Mutating an antibody Fv against a BrnT family toxin

The starting design was an antibody Fv that sat across the loops and strands of a BrnT family toxin from Alphaproteobacteria, with its heavy chain reaching a helix near the target's C-terminus.

Target: MGETDDFEWDDDKDAANRAKHGLPLRLGEFIFDGRLRLEPSFPRMVSGEPRYVAMADLAGRVILCVYVWRGRRGRLISVRRAHRSERRVFAQAIEGS

Starting design: VH: QVQLKESGPGLVAPSQSLSITCTVSGFSLTDRNVHWVRQPPGKGLEWLGIIDYEGYENYDSALMSRLSISKDNSKSQVFLKMNSLQSTDTAMYYCASSDVALGPQMGYWGQGTLVTVSA VL: DVLMTQTPLSLPVSLGDQASISCRSSQILPQGFGNTHLEWYLQKPGQSPKLLIYKASNRYSGVPDRFSGSGSGTDFTLKISGVEAEDLGVYYCFQSMYPPLTFGGGTQLEIK

The predicted pose of the binder on its target:
């Protein structure tokens, strides 16, 4: 179990995320550093637990994170690059501001 | 200009089904979430459910067995269906959309359509 | 389900007064990343609801600065400084963190 003051993650899930997406789960904490951040979707219930999605531009790439709440901490479930349709939604939100 | 407009049957008999169409303009249904909210006369707002920009649906717990929400992105229409109507389903029915930048909140609302369930 | 309890149910005021409306959630609404998805809506007589405040404290576009939201955890407040006639109606809090999403019962702001 990896953790910081505001985040936590499962080490086996981090290994799986690195294998599948080439990114560490901890990268997700930078989405919440006050940079451009969108929460474009309604939280989705998976096995009775709401999962949240956030996106941000990290160094010119739109990164998407899936997370759940554990008290005040966000538990990071998945981190990946946004797909084209998700990048379109992100771009429209920036253009609308 | 973002607009939403509900169109429903007005008067419906008990035990029948309700169908309401929300027609949207000024945005694509692939970009924003749409909620359904109702308000019985003289009472407060009740959230019924949502269909998100990717098509995920979620419903009020007490009503989920009777509700369905669907959409046709190409027609810019969102549909609410409710089965087994009772007089307590008499209400003003609203559709509302999110603002993409603000997440799941309801920034834009239709004018509402009144549905009366009466024998 | 998260129960949202508003007080008072009716709030009579004189024009120009400050009004304060309370909303309490039955569960903590998370705030670990800065903002809690707690909204305030106003429904004026005969109109559709309008969004006033999102993420507990942010005014929506076009909302006058006499409206302010605050709070965290389970306790949230909407304040209206210098109430005007156009502010009369029913105020609802709404939590959009935990499905199913839920409204408070409403607070009617009315003239004494």
């Amino acid at each position: 179990m990896g953790e910081t003051d505001d985040f936590e993650w499962d080490d086996d899930k981090d290994a799986a995320n690195r294998a599948k997406h080439g990114l560490p789960l901890r990268l997700g904490e930078f989405i919440f550093d006050g940079r451009l951040r969108l929460e474009p979707s309604f939280p989705r219930m998976v096995s009775g637990e709401p999962r949240y999605v956030a996106m941000a531009d990290l160094a010119g790439r739109v990164i998407l994170c899936v997370y759940v709440w554990r008290g005040r901490r966000g538990r990071l479930i998945s981190v990946r690059r946004a797909h084209r349709s998700e990048r379109r939604v992100f771009a429209q939100a920036i253009e609308g501001s | 200009q973002v607009q939403l407009k509900e169109s429903g049957p007005g008067l419906v008999a008990p035990s029948q089904s309700l169908s309401i169409t929300c027609t949207v303009s000024g945005f694509s249904l692939t970009d924003r979430n749409v909620h359904w909210v109702r308000q019985p006369p003289g009472k407060g707002l009740e959230w019924l459910g949502i269909i998100d920009y990717e098509g995920y649906e979620n419903y009020d717990s007490a009503l989920m067995s009777r509700l369905s929400i669907s959409k046709d992105n190409s027609k810019s229409q969102v549909f609410l269906k409710m089965n087994s109507l009772q007089s307590t389903d008499t209400a003003m029915y609203y559709c509302a959309s999110s603002d993409v930048a603000l997440g799941p909140q309801m920034g834009y609302w239709g004018q509402g359509t009144l549905v009366t369930v009466s024998a | 389900d998260v129960l949202m309890t508003q007080t008072p149910l009716s709030l009579p005021v004189s024009l120009g007064d400050q009004a304060s409306i309370s909303c309490r959630s039955s569960q903590i609404l998370p705030q670990g990343f800065g903002n809690t998805h707690l909204e305030w809506y106003l429904q004026k007589p005969g109109q559709s609801p309008k969004l006033l405040i999102y993420k507990a404290s942010n005014r929506y576009s076009g909302v006058p600065d006499r409206f302010s939201g605050s709070g965290s955890g389970t306790d949230f407040t909407l304040k209206i400084s210098g109430v005007e006639a156009e502010d009369l109606g029913v105020y609802y809090c709404f939590q959009s963190m935990y499905p199913p999403l839920t409204f408070g019962g409403g607070t009617q702001l009315e003239i004494k």

Numbering runs sequentially along each chain. All structures and binding effects here are model predictions, and experiments might show otherwise.

Heavy-chain CDR-H2 surrounded target F42, while heavy-chain D52 and E54 formed salt bridges with target R44, and heavy-chain D31 with target R88. Light-chain F33, in CDR-L1, lay against target F7, F32 and W69, and CDR-L3 met target F42, P43, M45, P50, Y52 and W69. This was our first parent sequence.

1. Binding with heavy-chain N33I and light-chain Y98H was predicted to worsen. In CDR-H1, isoleucine turned a glancing contact into packing against target F42. In CDR-L3, histidine traded tyrosine's contact with target P50 for a hydrogen bond to target Y52. These contacts did not explain the setback.

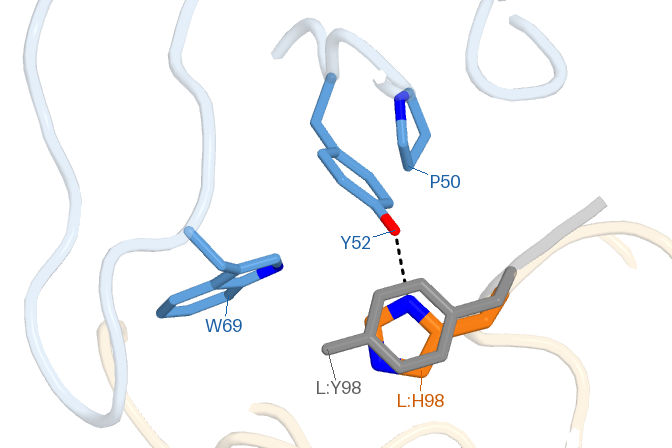
Light-chain Y98H near target P50 and Y52, with the old side chain gray, the new one orange and target residues blue. Throughout, dashed lines are the polar contacts of just the one model drawn; the description keeps to bonds found in a majority of the models.

2. Heavy-chain A101V with light-chain F33G had essentially no predicted effect. Valine, in CDR-H3, settled against target L38 and A93, which alanine had only brushed. Glycine kept the backbone hydrogen bond to target R37 but gave up the aromatic contacts. Gain and loss may have cancelled, and the parent sequence stayed.

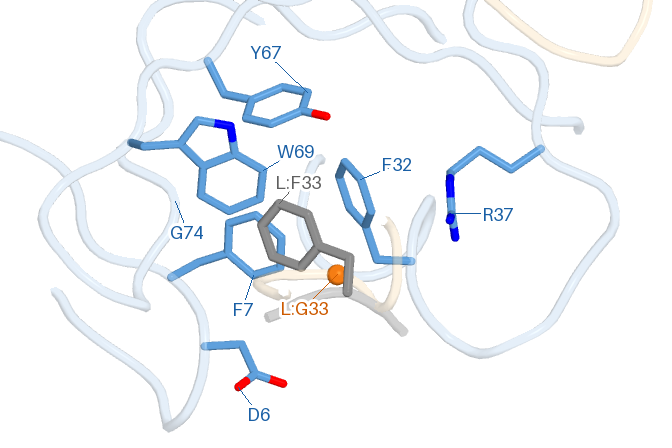
Light-chain F33G beside target F7, F32, R37 and W69.

3. For heavy-chain V100L with light-chain Y98F, predicted affinity was compromised. Valine had grazed target V89 and A93, whereas leucine reached target P40. Phenylalanine still touched target P50. Elsewhere, heavy-chain D31 lost its salt bridge to target R88, perhaps the more important change.

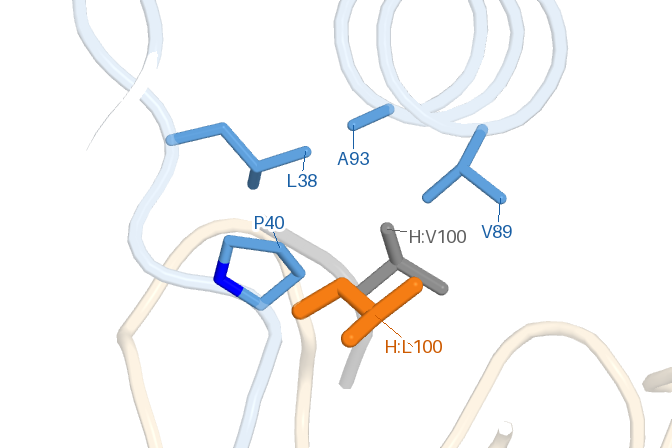
Heavy-chain V100L among target L38, P40, V89 and A93.

4. With heavy-chain N33S and D52W, modelled binding worsened sharply, and no reliable pose emerged. Asparagine had barely met the target, but aspartate had touched target F42 and paired with R44. Bulky, uncharged tryptophan could not replace that salt bridge, a plausible cause.

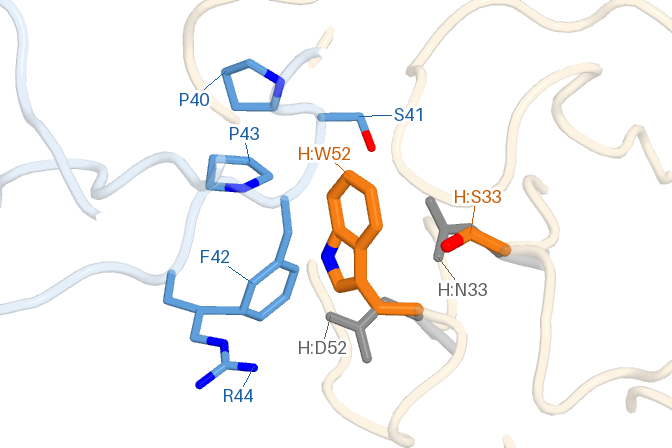
Heavy-chain D52W and N33S by target P40 through R44.

5. Heavy-chain N33F with Y56R was computed to be unfavorable. Phenylalanine gained packing against target P40 and S41. Arginine gave up tyrosine's contacts with target F42 and M45 and put a positive charge beside target R44. Both heavy-chain salt bridges to that residue disappeared, suggesting electrostatic disruption.

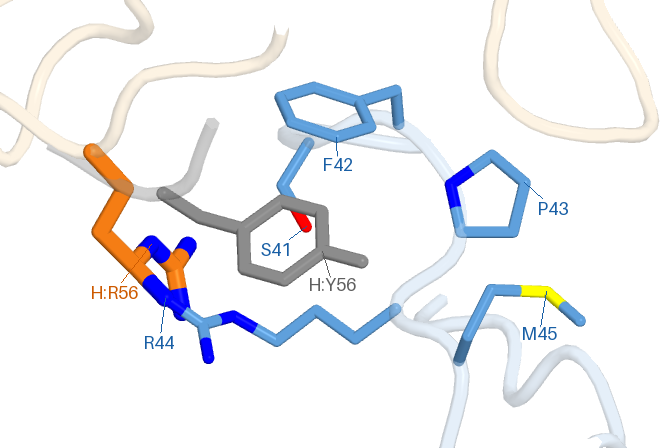
Heavy-chain Y56R near target F42, R44 and M45.

6. Expected affinity for heavy-chain Y53P with A101I fell. Isoleucine added contact with target L38 and A93, but proline abandoned tyrosine's hold on target P40, S41 and V89. Heavy-chain D31 also lost its hydrogen bond to target Q92. The added packing apparently could not compensate.

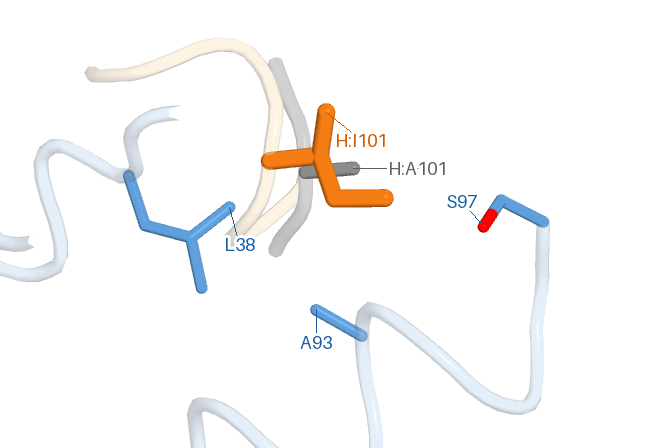
Heavy-chain A101I beside target L38 and A93.

7. Binding with light-chain G32W and P99A was predicted to improve, and this variant became the parent sequence. Where glycine had skimmed target W69, tryptophan spread across target F7, F32, Y67, W69, R73 and G74, plausibly filling an unused surface. Alanine kept only target M45 of proline's partners. Heavy-chain T30, N33 and Y53 also gained hydrogen bonds, respectively to target R88, the P40 backbone and E86.

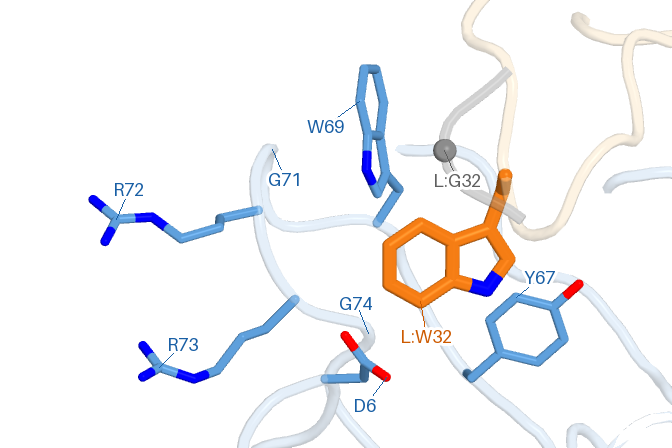
Light-chain G32W near target Y67, W69, R73 and G74, with the old binder laid onto the new pose.

8. Heavy-chain D31E with Y53F was strongly unfavorable in the model, leaving the pose uncertain. Both mutations were conservative, yet glutamate lengthened the side chain paired with target R88, and phenylalanine lacked the hydroxyl that had bonded to target E86. Precise polar geometry may have mattered here.

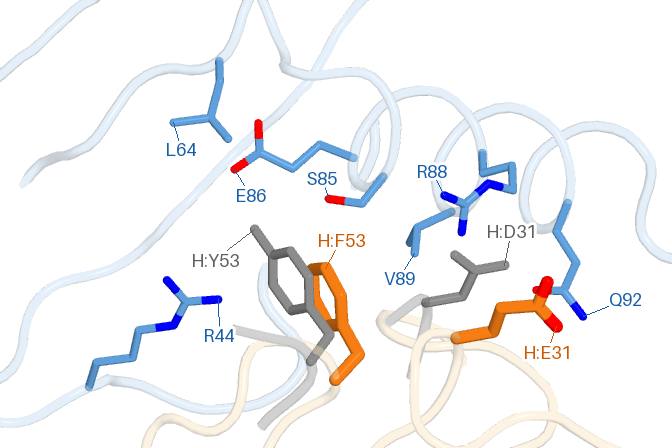
Heavy-chain Y53F and D31E near target E86, R88 and V89.

9. For heavy-chain D52Y with Y56H, predicted affinity was severely compromised, with no dependable pose. Aspartate had bonded to target S41 and R44, and the original tyrosine had rested against target F42 and R44. Removing the charge and shrinking the neighboring ring probably undermined this cluster.

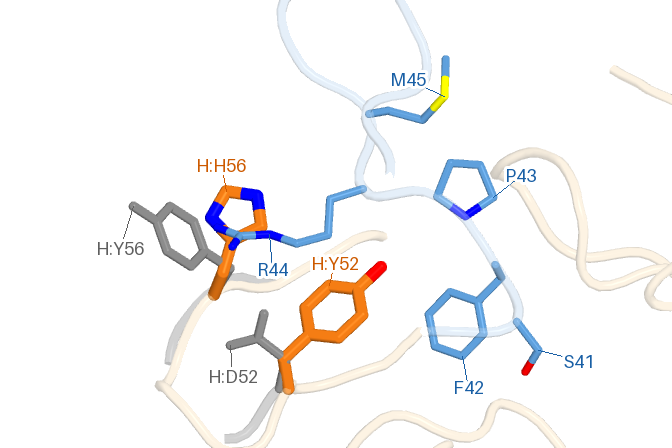
Heavy-chain D52Y and Y56H around target S41, F42 and R44.

10. With heavy-chain Y56K and light-chain F33Y, computed binding became much worse. Lysine lost tyrosine's contact with target F42 and, like arginine earlier, placed a likely repulsive charge beside target R44. The light-chain tyrosine kept phenylalanine's packing and added hydrogen bonds to target D6 and R37, but those to the target P40 backbone and Y52 vanished elsewhere.

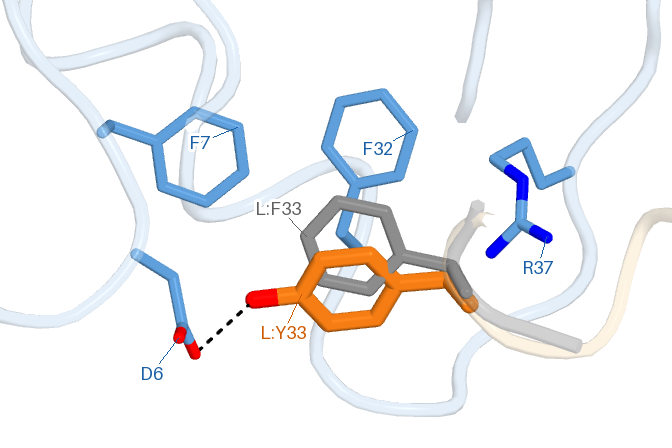
Light-chain F33Y with target D6, F7, F32 and R37.

11. Light-chain N35E with H37Q was predicted to be favorable, and both were carried forward. These CDR-L1 positions had each hydrogen-bonded to target E39. Glutamine preserved its bond, while glutamate formed a salt bridge with target R37, despite lying near the negative E39. Heavy-chain G103 also gained a backbone bond to target E39. Together, the new bonds seemed to outweigh the repulsion.

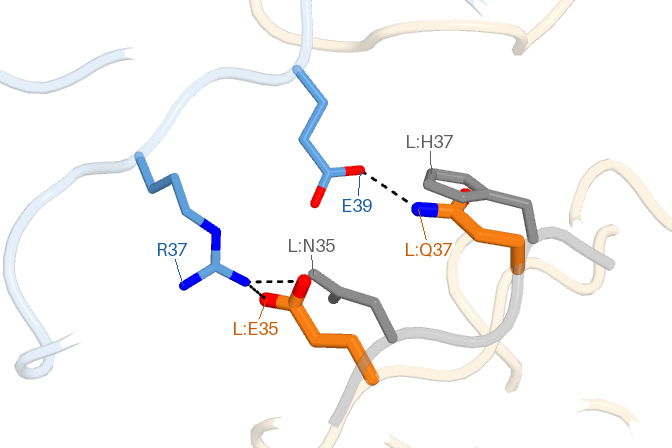
Light-chain N35E and H37Q facing target R37 and E39.

12. Modelled affinity for heavy-chain Y53L with light-chain Q31L dropped steeply, and the pose could not be trusted. Glutamine had made no lasting target contact, whereas tyrosine had touched target P40 and bonded to E86. Losing that ring and hydroxyl was the likelier cause.

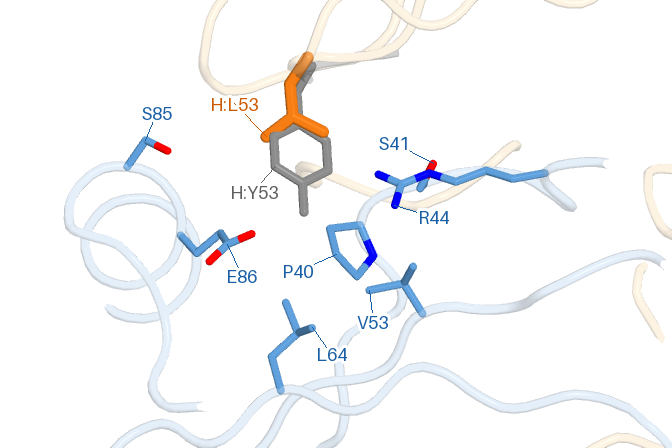
Heavy-chain Y53L near target P40, S41 and E86.

13. Binding with heavy-chain I50A and light-chain W32N was expected to improve, giving a new parent sequence. Alanine still touched target F42, and light-chain L101 now joined it, perhaps using the freed space. Asparagine surrendered tryptophan's reach to target F7, R73 and G74, but kept Y67 and W69, added Y52 and hydrogen-bonded to Y67. A large ring was apparently dispensable here.

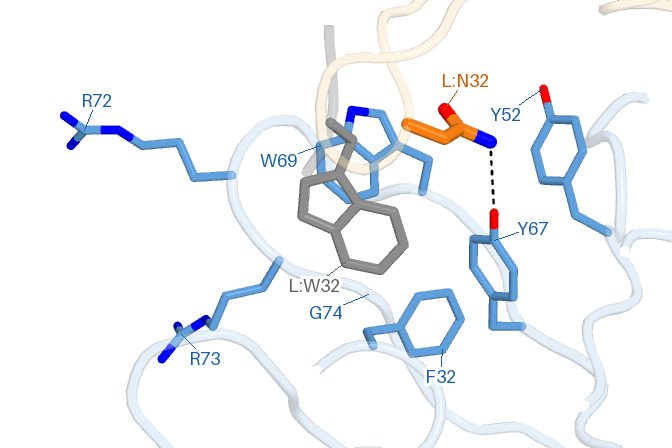
Light-chain W32N among target Y52, Y67 and W69.

14. Heavy-chain Y53K with light-chain N32Y was computed to be highly unfavorable, and no convincing pose remained. The mutations replaced the side chains bonded to target E86 and Y67, respectively. Since light-chain position 32 had accommodated tryptophan, bulk alone was a weak explanation, and suspicion again fell on losing heavy-chain Y53.

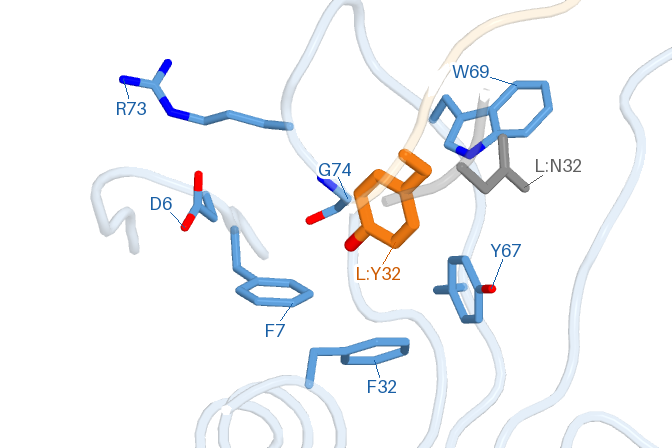
Light-chain N32Y near target F7, Y67 and W69.

15. For light-chain F33L with S96N, predicted affinity was reduced. Leucine kept target F7, F32 and W69 but exchanged Y67 for D6. Asparagine, like serine, scarcely reached target P43. Heavy-chain Y56 and light-chain L101 both lost contact with target F42, which may have cost more than the new contacts elsewhere returned.

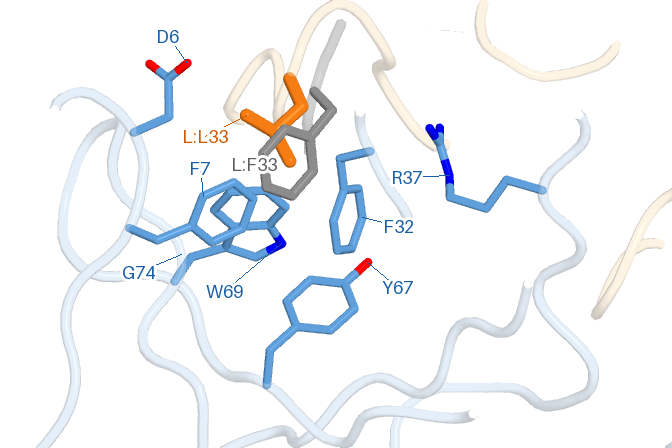
Light-chain F33L among target F7, F32, Y67 and W69.

16. With heavy-chain N33D and light-chain F33Y, modelled binding worsened greatly. Aspartate exchanged the bond to the target P40 backbone for bonds to target S41 and the F42 backbone. Tyrosine touched target D6 but lost Y67 and W69, while light-chain N32 stopped packing against target Y52 and Y67. Loosening around these aromatic residues may have been responsible.

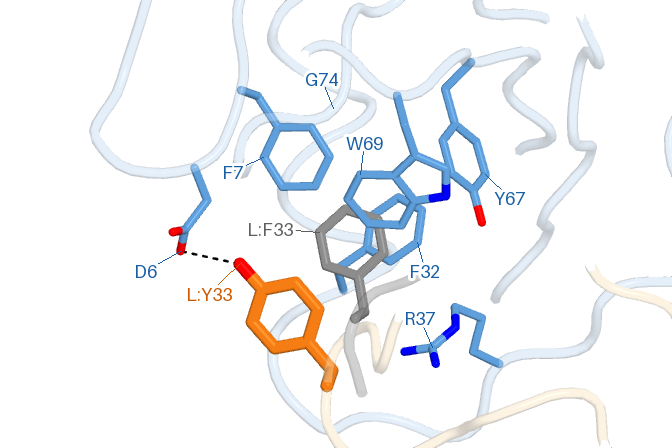
Light-chain F33Y near target D6, F7, Y67 and W69.

The best design was therefore variant 13, carrying heavy-chain I50A and light-chain G32N, N35E, H37Q and P99A. Its interface was modelled confidently, and it was predicted to bind far better than the start.

Final design: VH: QVQLKESGPGLVAPSQSLSITCTVSGFSLTDRNVHWVRQPPGKGLEWLGAIDYEGYENYDSALMSRLSISKDNSKSQVFLKMNSLQSTDTAMYYCASSDVALGPQMGYWGQGTLVTVSA VL: DVLMTQTPLSLPVSLGDQASISCRSSQILPQNFGETQLEWYLQKPGQSPKLLIYKASNRYSGVPDRFSGSGSGTDFTLKISGVEAEDLGVYYCFQSMYAPLTFGGGTQLEIK

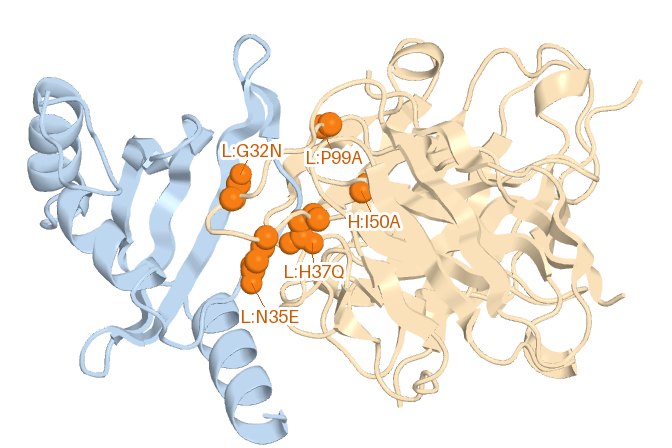
The whole final complex, with the target pale blue, the binder pale orange and side chains that differ from the start as orange spheres.

So what did this target want? Mutations always came in pairs, so individual roles remained inferences. On the heavy chain, the predictions favored acids at positions 31, 52 and 54 facing target R88 and R44, tyrosine at 53 bonding to target E86, and asparagine at 33 bonding to the target P40 backbone. Around target F42, they favored heavy-chain Y56, with alanine sufficient at 50.

On the light chain, they favored N32 and F33 against the aromatic patch around target Y67 and W69, E35 and Q37 facing target R37 and E39, and Y98 and a small A99 beside target P50 and M45. They argued against positive charge at heavy-chain 56, aromatic bulk at heavy-chain 52, replacing heavy-chain N33 or Y53, and tyrosine at light-chain 33.